A tryptophan on a helix near the N-terminus is the landmark of this site on SdhE, an FAD assembly factor from Cardiobacteriaceae, and the binder facing it is a 123-residue nanobody. Every structure and every effect on binding described here is computed, not measured.

The target sequence is: MNPRLAWLSRRGIKELDIVLQSYLQDDYADAPPAEQQAFASLLEYQDPDILDRLFHGVEDSNAQIAALVVRLRGR

The starting nanobody is: EVQLVESGGGLVKPGGSLRLSCAASGRSISTANLAWFRQAPGKEREFVSAIFLDGGTLYADSVKGRFTISRDNAKNSLYLQMNSLRAEDTAVYYCAARVVGTSGGWRWSRIYWGQGTLVTVSS

This is the structural model for those sequences.
């Protein structure tokens, strides 16, 4: 597990922590490089922006982040 | 608002030890996830170690077994014990605290950074 991503995935907000940490633990290593990069980029967002995309139907303008968010919503 | 001040940096020979401290003020760190990062000249800031509220710790592979992170909530402080120092450990070391807050009815977290303390490992 990448320790930097593990640090970034633990936001202290339970609904985010569940989604982000489970993806990092279960899916990240097997993901294509573009999806891995999208995950790292998503973790640089502020929490309200991540919450909006995961739980409030906001679509990201970046196609690779948008695709990742669809995968994260399915969890 | 949280302010973080690092100390304990200095010049040390390879194989030596240093203990870094990070004193927090403004808010208690008892509810924060804490980390150390470092930045060598001309490089991006890199993760060194983290300690979480549940006591879990993480270390970058390059420091695992040589560095130990700890916290003292009563003193509102974070520490990094650095042993077996190498030239590649030379960097400005920063502490970071991720603090959860509520603003405008939303829960969110923010990372606060210290100003850094210089560690130089040289013969």

Numbering runs sequentially along each chain, without an antibody scheme. At the start, target W7 is surrounded by the nanobody's N33 and A35 (CDR1), F37 and F47 (framework), A50 and F52 (CDR2), and R98 (CDR3). CDR2 also meets target R10, while CDR3 follows the target's R11–I13 loop and reaches its D47 and P48. Each mutant is compared with the current lead, initially this starting design.

The first mutant combines F52→Y in CDR2 with S109→E in CDR3. F52 rests against target W7 and R10, and S109 hydrogen-bonds to target D47 and the R11 backbone. The pair is predicted to bind more weakly and is dropped. No reliable pose emerges. Glutamate beside the acidic D47 is a plausible cause, though the added tyrosine hydroxyl could contribute.

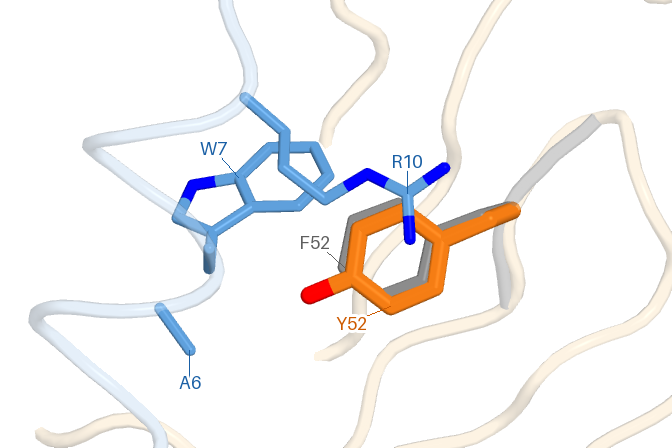
F52→Y laid onto the earlier design's pose by target A6, W7 and R10, with the old side chain gray, the new one orange and target residues blue. In every panel, a dashed line is a polar contact in that particular model; the text follows the consensus of the predictions, so the two can differ.

Next come G56→E in CDR2 and I111→V in CDR3. G56 has no lasting contact with SdhE, and I111 only grazes target W7. The modelled interaction gets stronger, making this the current lead. E56 forms a salt bridge with target R10, V111 has no steady partner, and nanobody R98 loses its hydrogen bond to the R10 backbone. The new charge pair is the likeliest explanation, but neither mutation is tested alone.

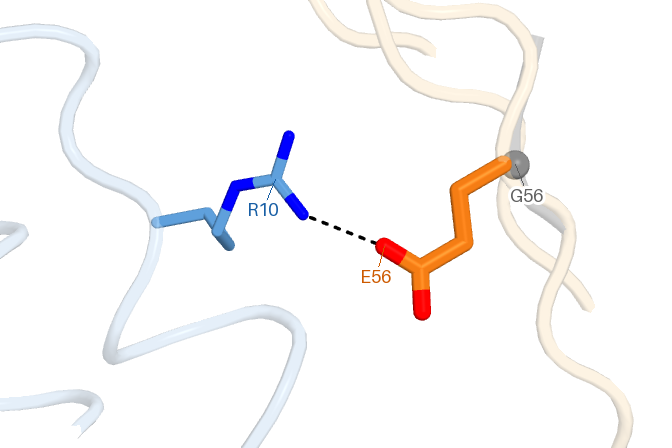
G56→E shown with target R10.

D54→G removes the other CDR2 carboxylate that pairs with target R10. Predicted binding is about the same, so D54 stays. Glycine makes no persistent contact, which suggests that this salt bridge is dispensable, perhaps because E56 can serve the same arginine.

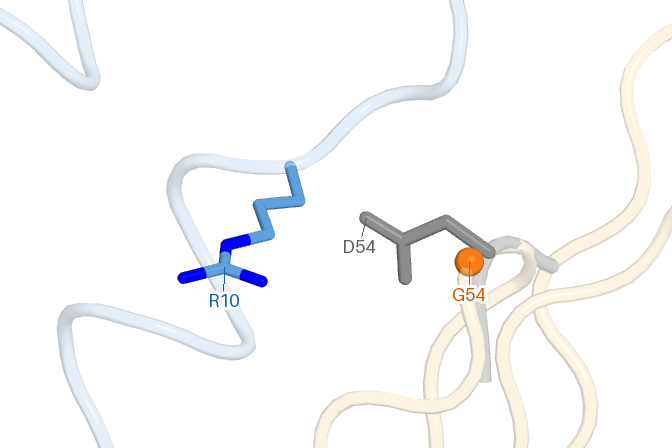
D54→G beside target R10.

L58→V in CDR2 and W106→T in CDR3 shrink side chains that, in the current lead, lie against target A6 and P48 respectively. This mutant is predicted to bind more tightly, and both mutations carry forward. V58 now meets target P3, while T106 keeps the P48 contact. Nanobody R98 regains its bond to the target R10 backbone, and N33 in CDR1 leaves target W7. Smaller side chains may let the loops settle better, although their separate effects are unknown.

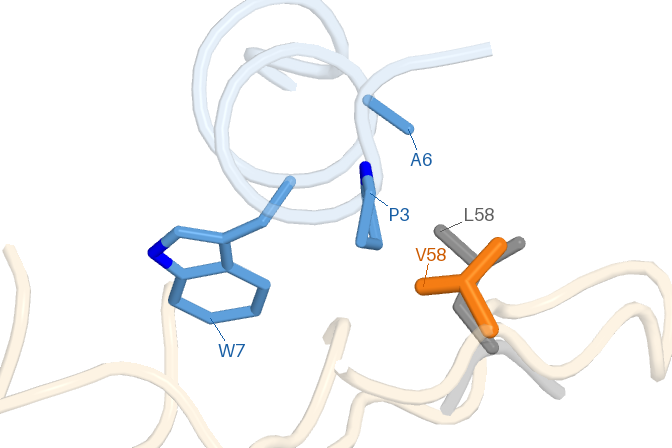
L58→V with target P3, A6 and W7.

Y59→V in CDR2 is paired with R98→F in CDR3. Y59 just brushes target P3, whereas R98 lies along target W7 and R11 and hydrogen-bonds to the R10 backbone. The modelled interaction gets much weaker, and the mutant is set aside without a dependable pose. Removing a positive charge near target R11 looks attractive, but phenylalanine also gives up arginine's flexibility and hydrogen-bond donors. Losing Y59 could add to the cost.

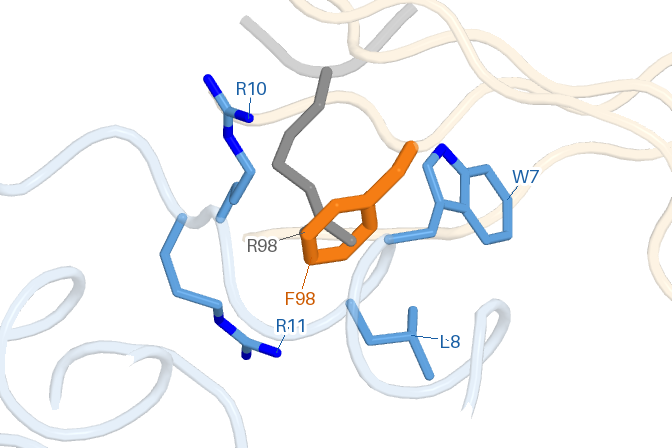
R98→F among target W7, L8, R10 and R11.

Another mutant changes the same arginine with R98→L and adds F52→S, replacing the CDR2 ring that covers target A6, W7 and R10. It is predicted to bind far more weakly, so the current lead stands. The nanobody cannot be placed with confidence. Both mutations take material away from around the target tryptophan, and leucine's side chain cannot hydrogen-bond, so either could be responsible.

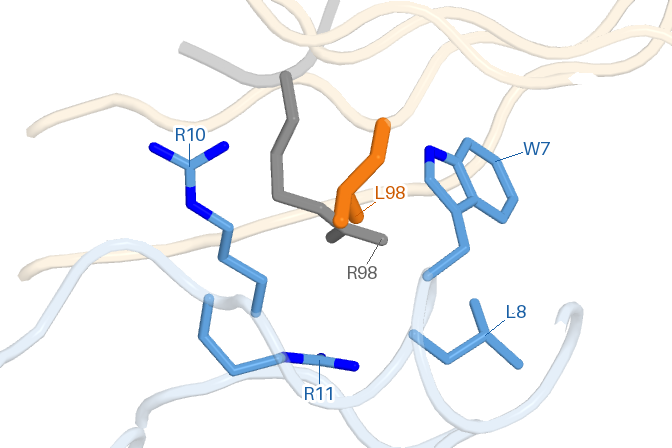
R98→L with target W7, L8, R10 and R11.

L34→V in CDR1 comes with R107→K in CDR3. L34 has only a glancing contact with target W7, while R107 leans on target I13 and forms a salt bridge with its neighbour E15. The modelled interaction is essentially unchanged, and neither mutation is kept. V34 still skims W7, and K107 retains I13 but loses the bridge. That charge pair apparently adds little here.

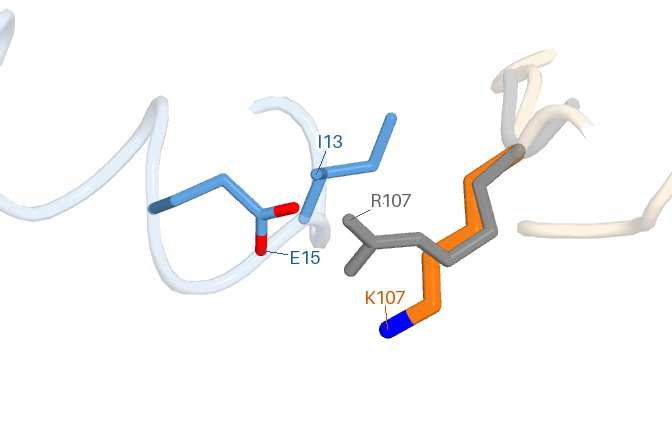
R107→K next to target I13 and E15.

L53→W puts a large aromatic at a CDR2 position with no regular target contact. The result is predicted to bind more tightly and becomes the current lead. The gain belongs to this mutation alone, yet W53 only grazes target R10, so the contacts do not really explain it.

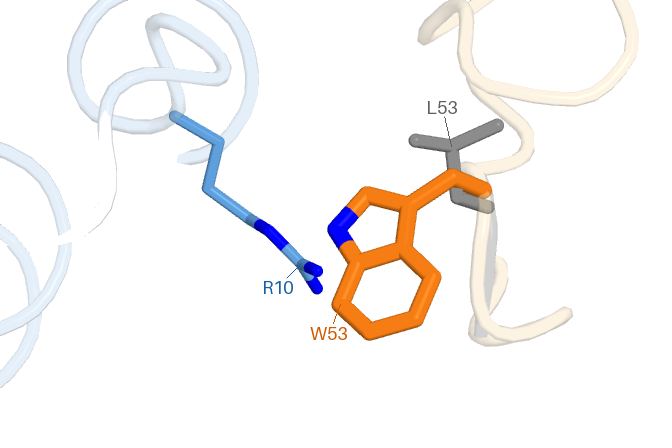
L53→W near target R10.

A35→M in CDR1 and V111→F in CDR3 enlarge residues that both sit against target W7 in the current lead. Here the modelled interaction becomes far weaker, and the pair is rejected. There is no trustworthy pose to inspect, but crowding is a reasonable inference, since the tryptophan probably fills the space these larger side chains would need.

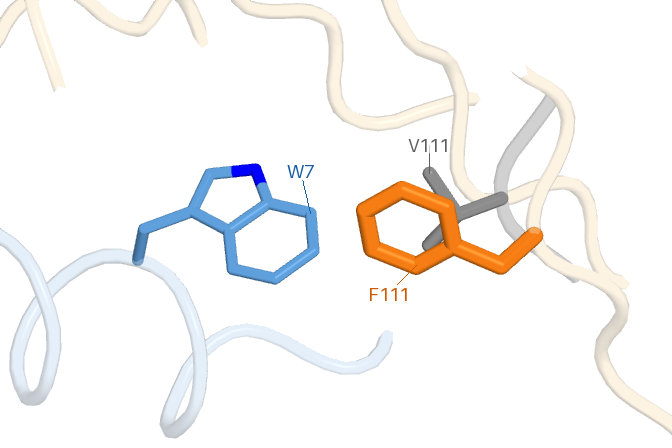
V111→F beside target W7.

Within CDR3, R98→M is combined with S109→D. At this stage R98 contacts target W7 and R11, and S109 hydrogen-bonds to target D47 through both backbone and side chain. Much weaker binding is predicted, leaving the current lead in place. No convincing complex forms in the model. Methionine keeps a long side chain but lacks the guanidinium group, and aspartate would put a negative charge against D47. Both may hurt.

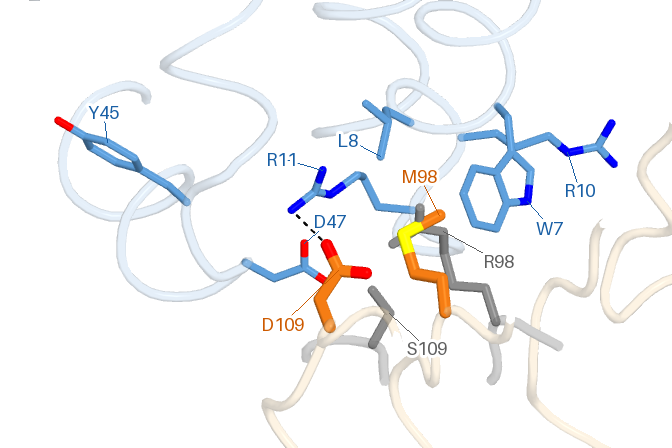
R98→M and S109→D with target W7, L8, R10, R11, Y45 and D47.

Also in CDR3, G101→L changes a residue with no steady partner, and W108→R replaces a ring resting on target P48. The modelled interaction strengthens, so both join the current lead. L101 still makes no stable contact, R108 stays on P48, and nanobody R98 gains a hydrogen bond to the target W7 backbone. Leucine might restrict the loop's motion, or arginine might suit the nearby target D47, although no salt bridge appears there.

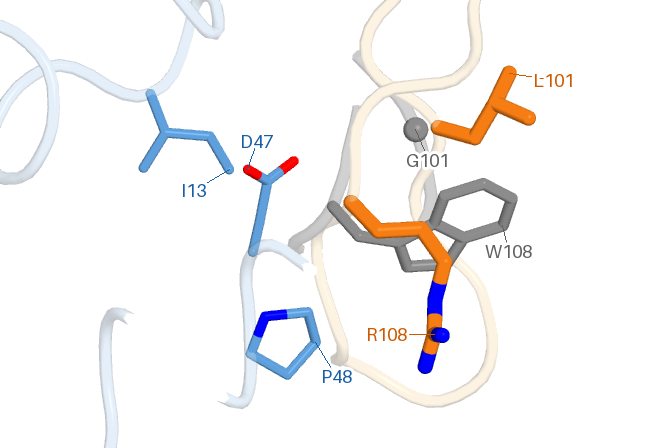
W108→R and G101→L with target I13, D47 and P48.

F52→D, on its own, puts an acid in place of the CDR2 ring that touches target A6, W7 and R10. This mutant is predicted to bind much more weakly and is discarded. Its pose is uncertain. Although aspartate could in principle pair with R10, this position seems to need a broad nonpolar surface, and burying a charge beside W7 would be costly.

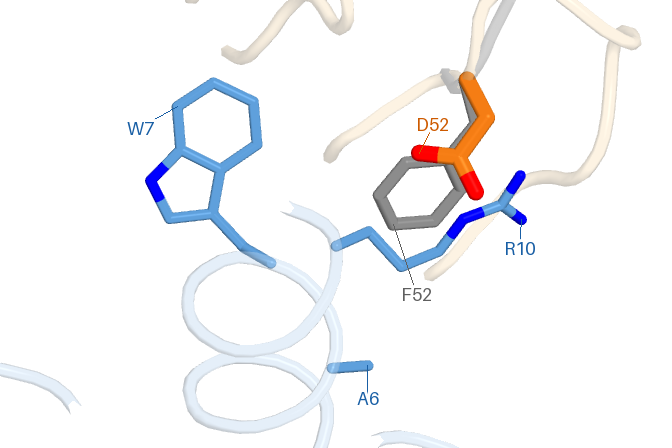
F52→D laid onto the earlier design's pose, with target A6, W7 and R10.

D54→Y and R98→Y bring tyrosine into CDR2 and CDR3. D54 pairs with target R10, while R98 contacts target W7 and R11 and bonds to the W7 and R10 backbones. The modelled interaction weakens sharply, and neither is retained. No pose is well defined. Because D54 has already tolerated glycine, suspicion falls on the loss of R98, though a bulky ring at 54 could cause its own trouble.

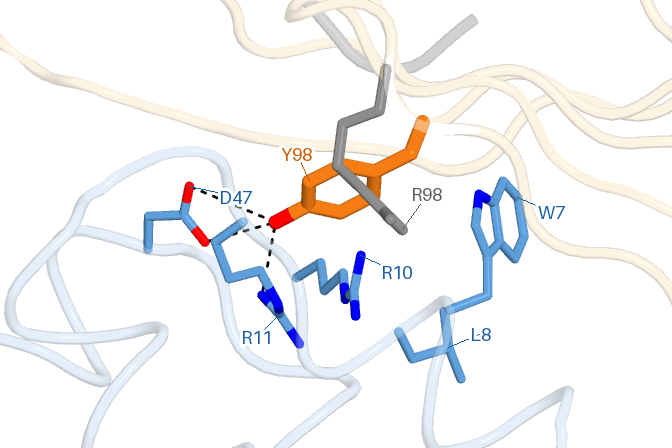
R98→Y among target W7, L8, R10, R11 and D47.

R110→E reverses a charge in CDR3, at a residue that makes no sustained contact with SdhE. Predicted binding hardly moves, and the current lead keeps R110. Glutamate finds no partner either, as expected for a side chain outside the interface.

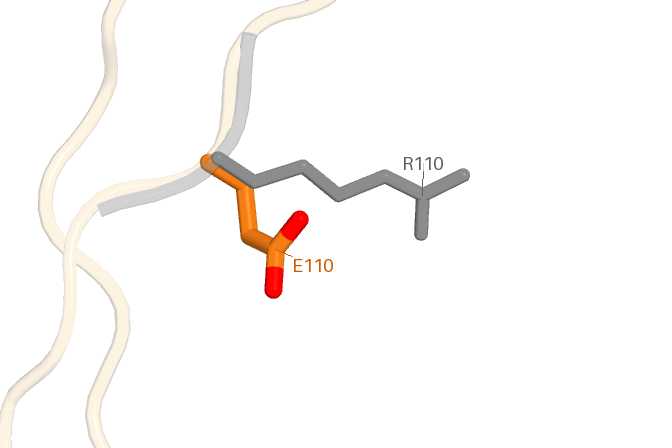
R110→E, with no target residue close enough to draw.

A35→Y in CDR1 accompanies R107→H in CDR3. The alanine abuts target W7, and the arginine engages target I13 and E15. The mutant is predicted to bind far more weakly and goes no further. Its contacts cannot be read reliably. As with methionine at 35, tyrosine may crowd W7, but histidine could also fail to reach I13 the way arginine and lysine do.

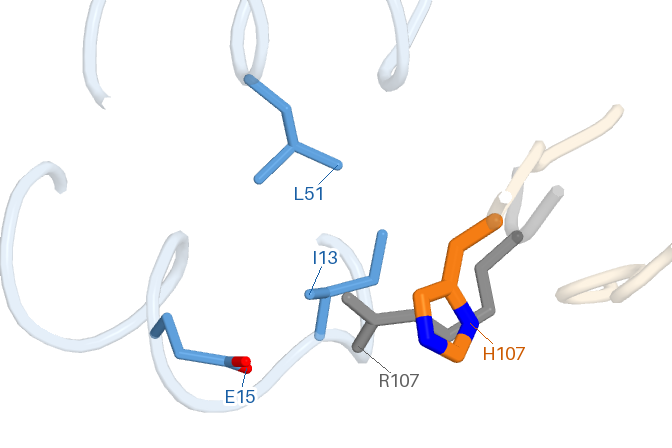
R107→H with target I13, E15 and L51.

N33→V in CDR1 and D54→W in CDR2 both alter partners of target R10: N33 now hydrogen-bonds to its backbone, and D54 pairs with its side chain. A much weaker interaction is modelled, so the current lead is unchanged. With no credible pose, the cause remains open. Valine's side chain cannot make asparagine's hydrogen bond, and tryptophan may be too bulky at a position where glycine is tolerated.

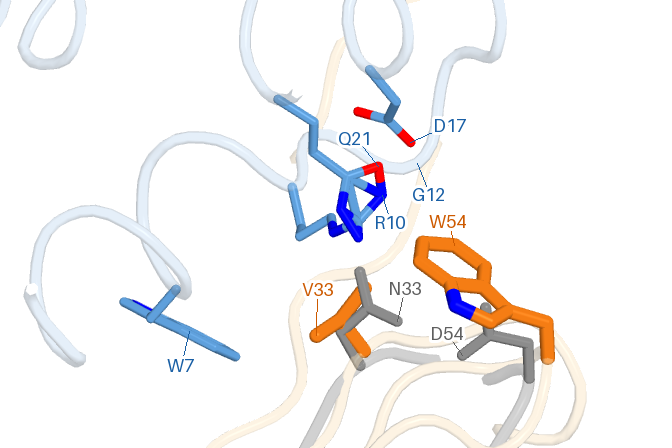
N33→V and D54→W with target W7, R10, G12, D17 and Q21.

L34→F in CDR1 is combined with A50→M in CDR2. L34 lightly touches target W7, and A50 sits directly against it. The modelled interaction gets far weaker, and the mutations are left out. The model settles on no clear pose. Methionine may intrude on the tryptophan's space, while phenylalanine may disturb the nanobody's own packing.

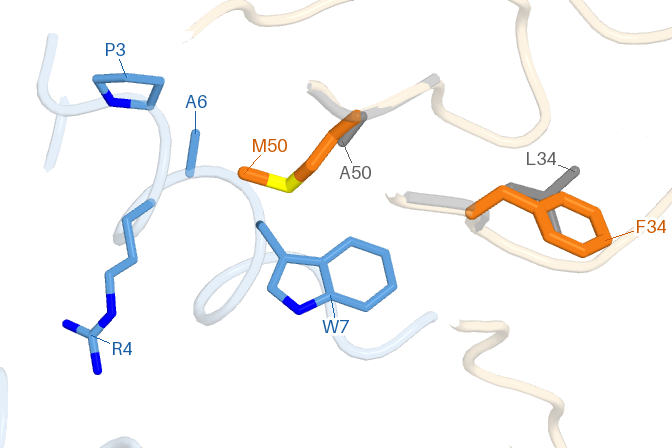
A50→M and L34→F laid onto the earlier design's pose, with target P3, R4, A6 and W7.

The best design in the series carries L53→W, G56→E, L58→V, G101→L, W106→T, W108→R and I111→V. It is predicted to bind far more tightly than the start, with a confidently modelled interface.

Its sequence is: EVQLVESGGGLVKPGGSLRLSCAASGRSISTANLAWFRQAPGKEREFVSAIFWDGETVYADSVKGRFTISRDNAKNSLYLQMNSLRAEDTAVYYCAARVVLTSGGTRRSRVYWGQGTLVTVSS

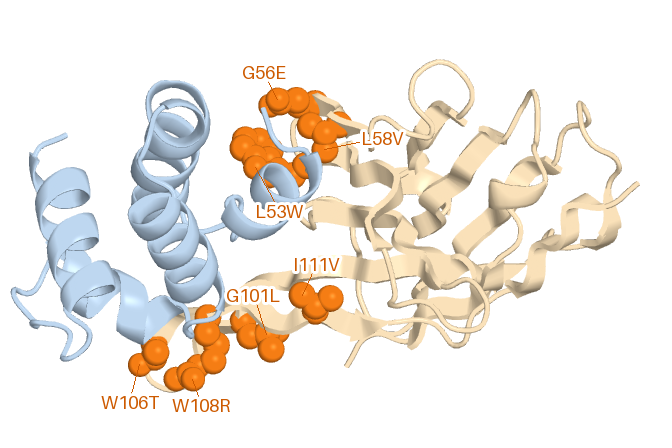
The whole final complex, with the target pale blue, the binder pale orange and side chains that differ from the start as orange spheres.

The predictions favor, above all, a fitted pocket for target W7. On the nanobody, that means small residues at A35 and A50, aromatic rings at F37, F47 and F52, and a modest aliphatic side chain at V111. They also favor R98, which combines packing with hydrogen bonds to the target backbone despite the nearby positive charge of target R11. Every mutant that replaces it is predicted to bind far more weakly, although each carries a second mutation.

Around that pocket, the favored binder offers target R10 acidic side chains at 54 and 56, with the former apparently dispensable, and a polar N33 for its backbone. It has compact V58 and T106 against target P3 and P48, a long basic residue at 107 over target I13, and a small, neutral S109 at target D47. Nanobody W53 helps for unclear reasons, and L101 and R108 are supported only as a pair. The clearest thing to avoid is an acid at binder position 52. The paired mutations also argue against acids at 109, replacing R98, and adding bulk where target W7 needs room.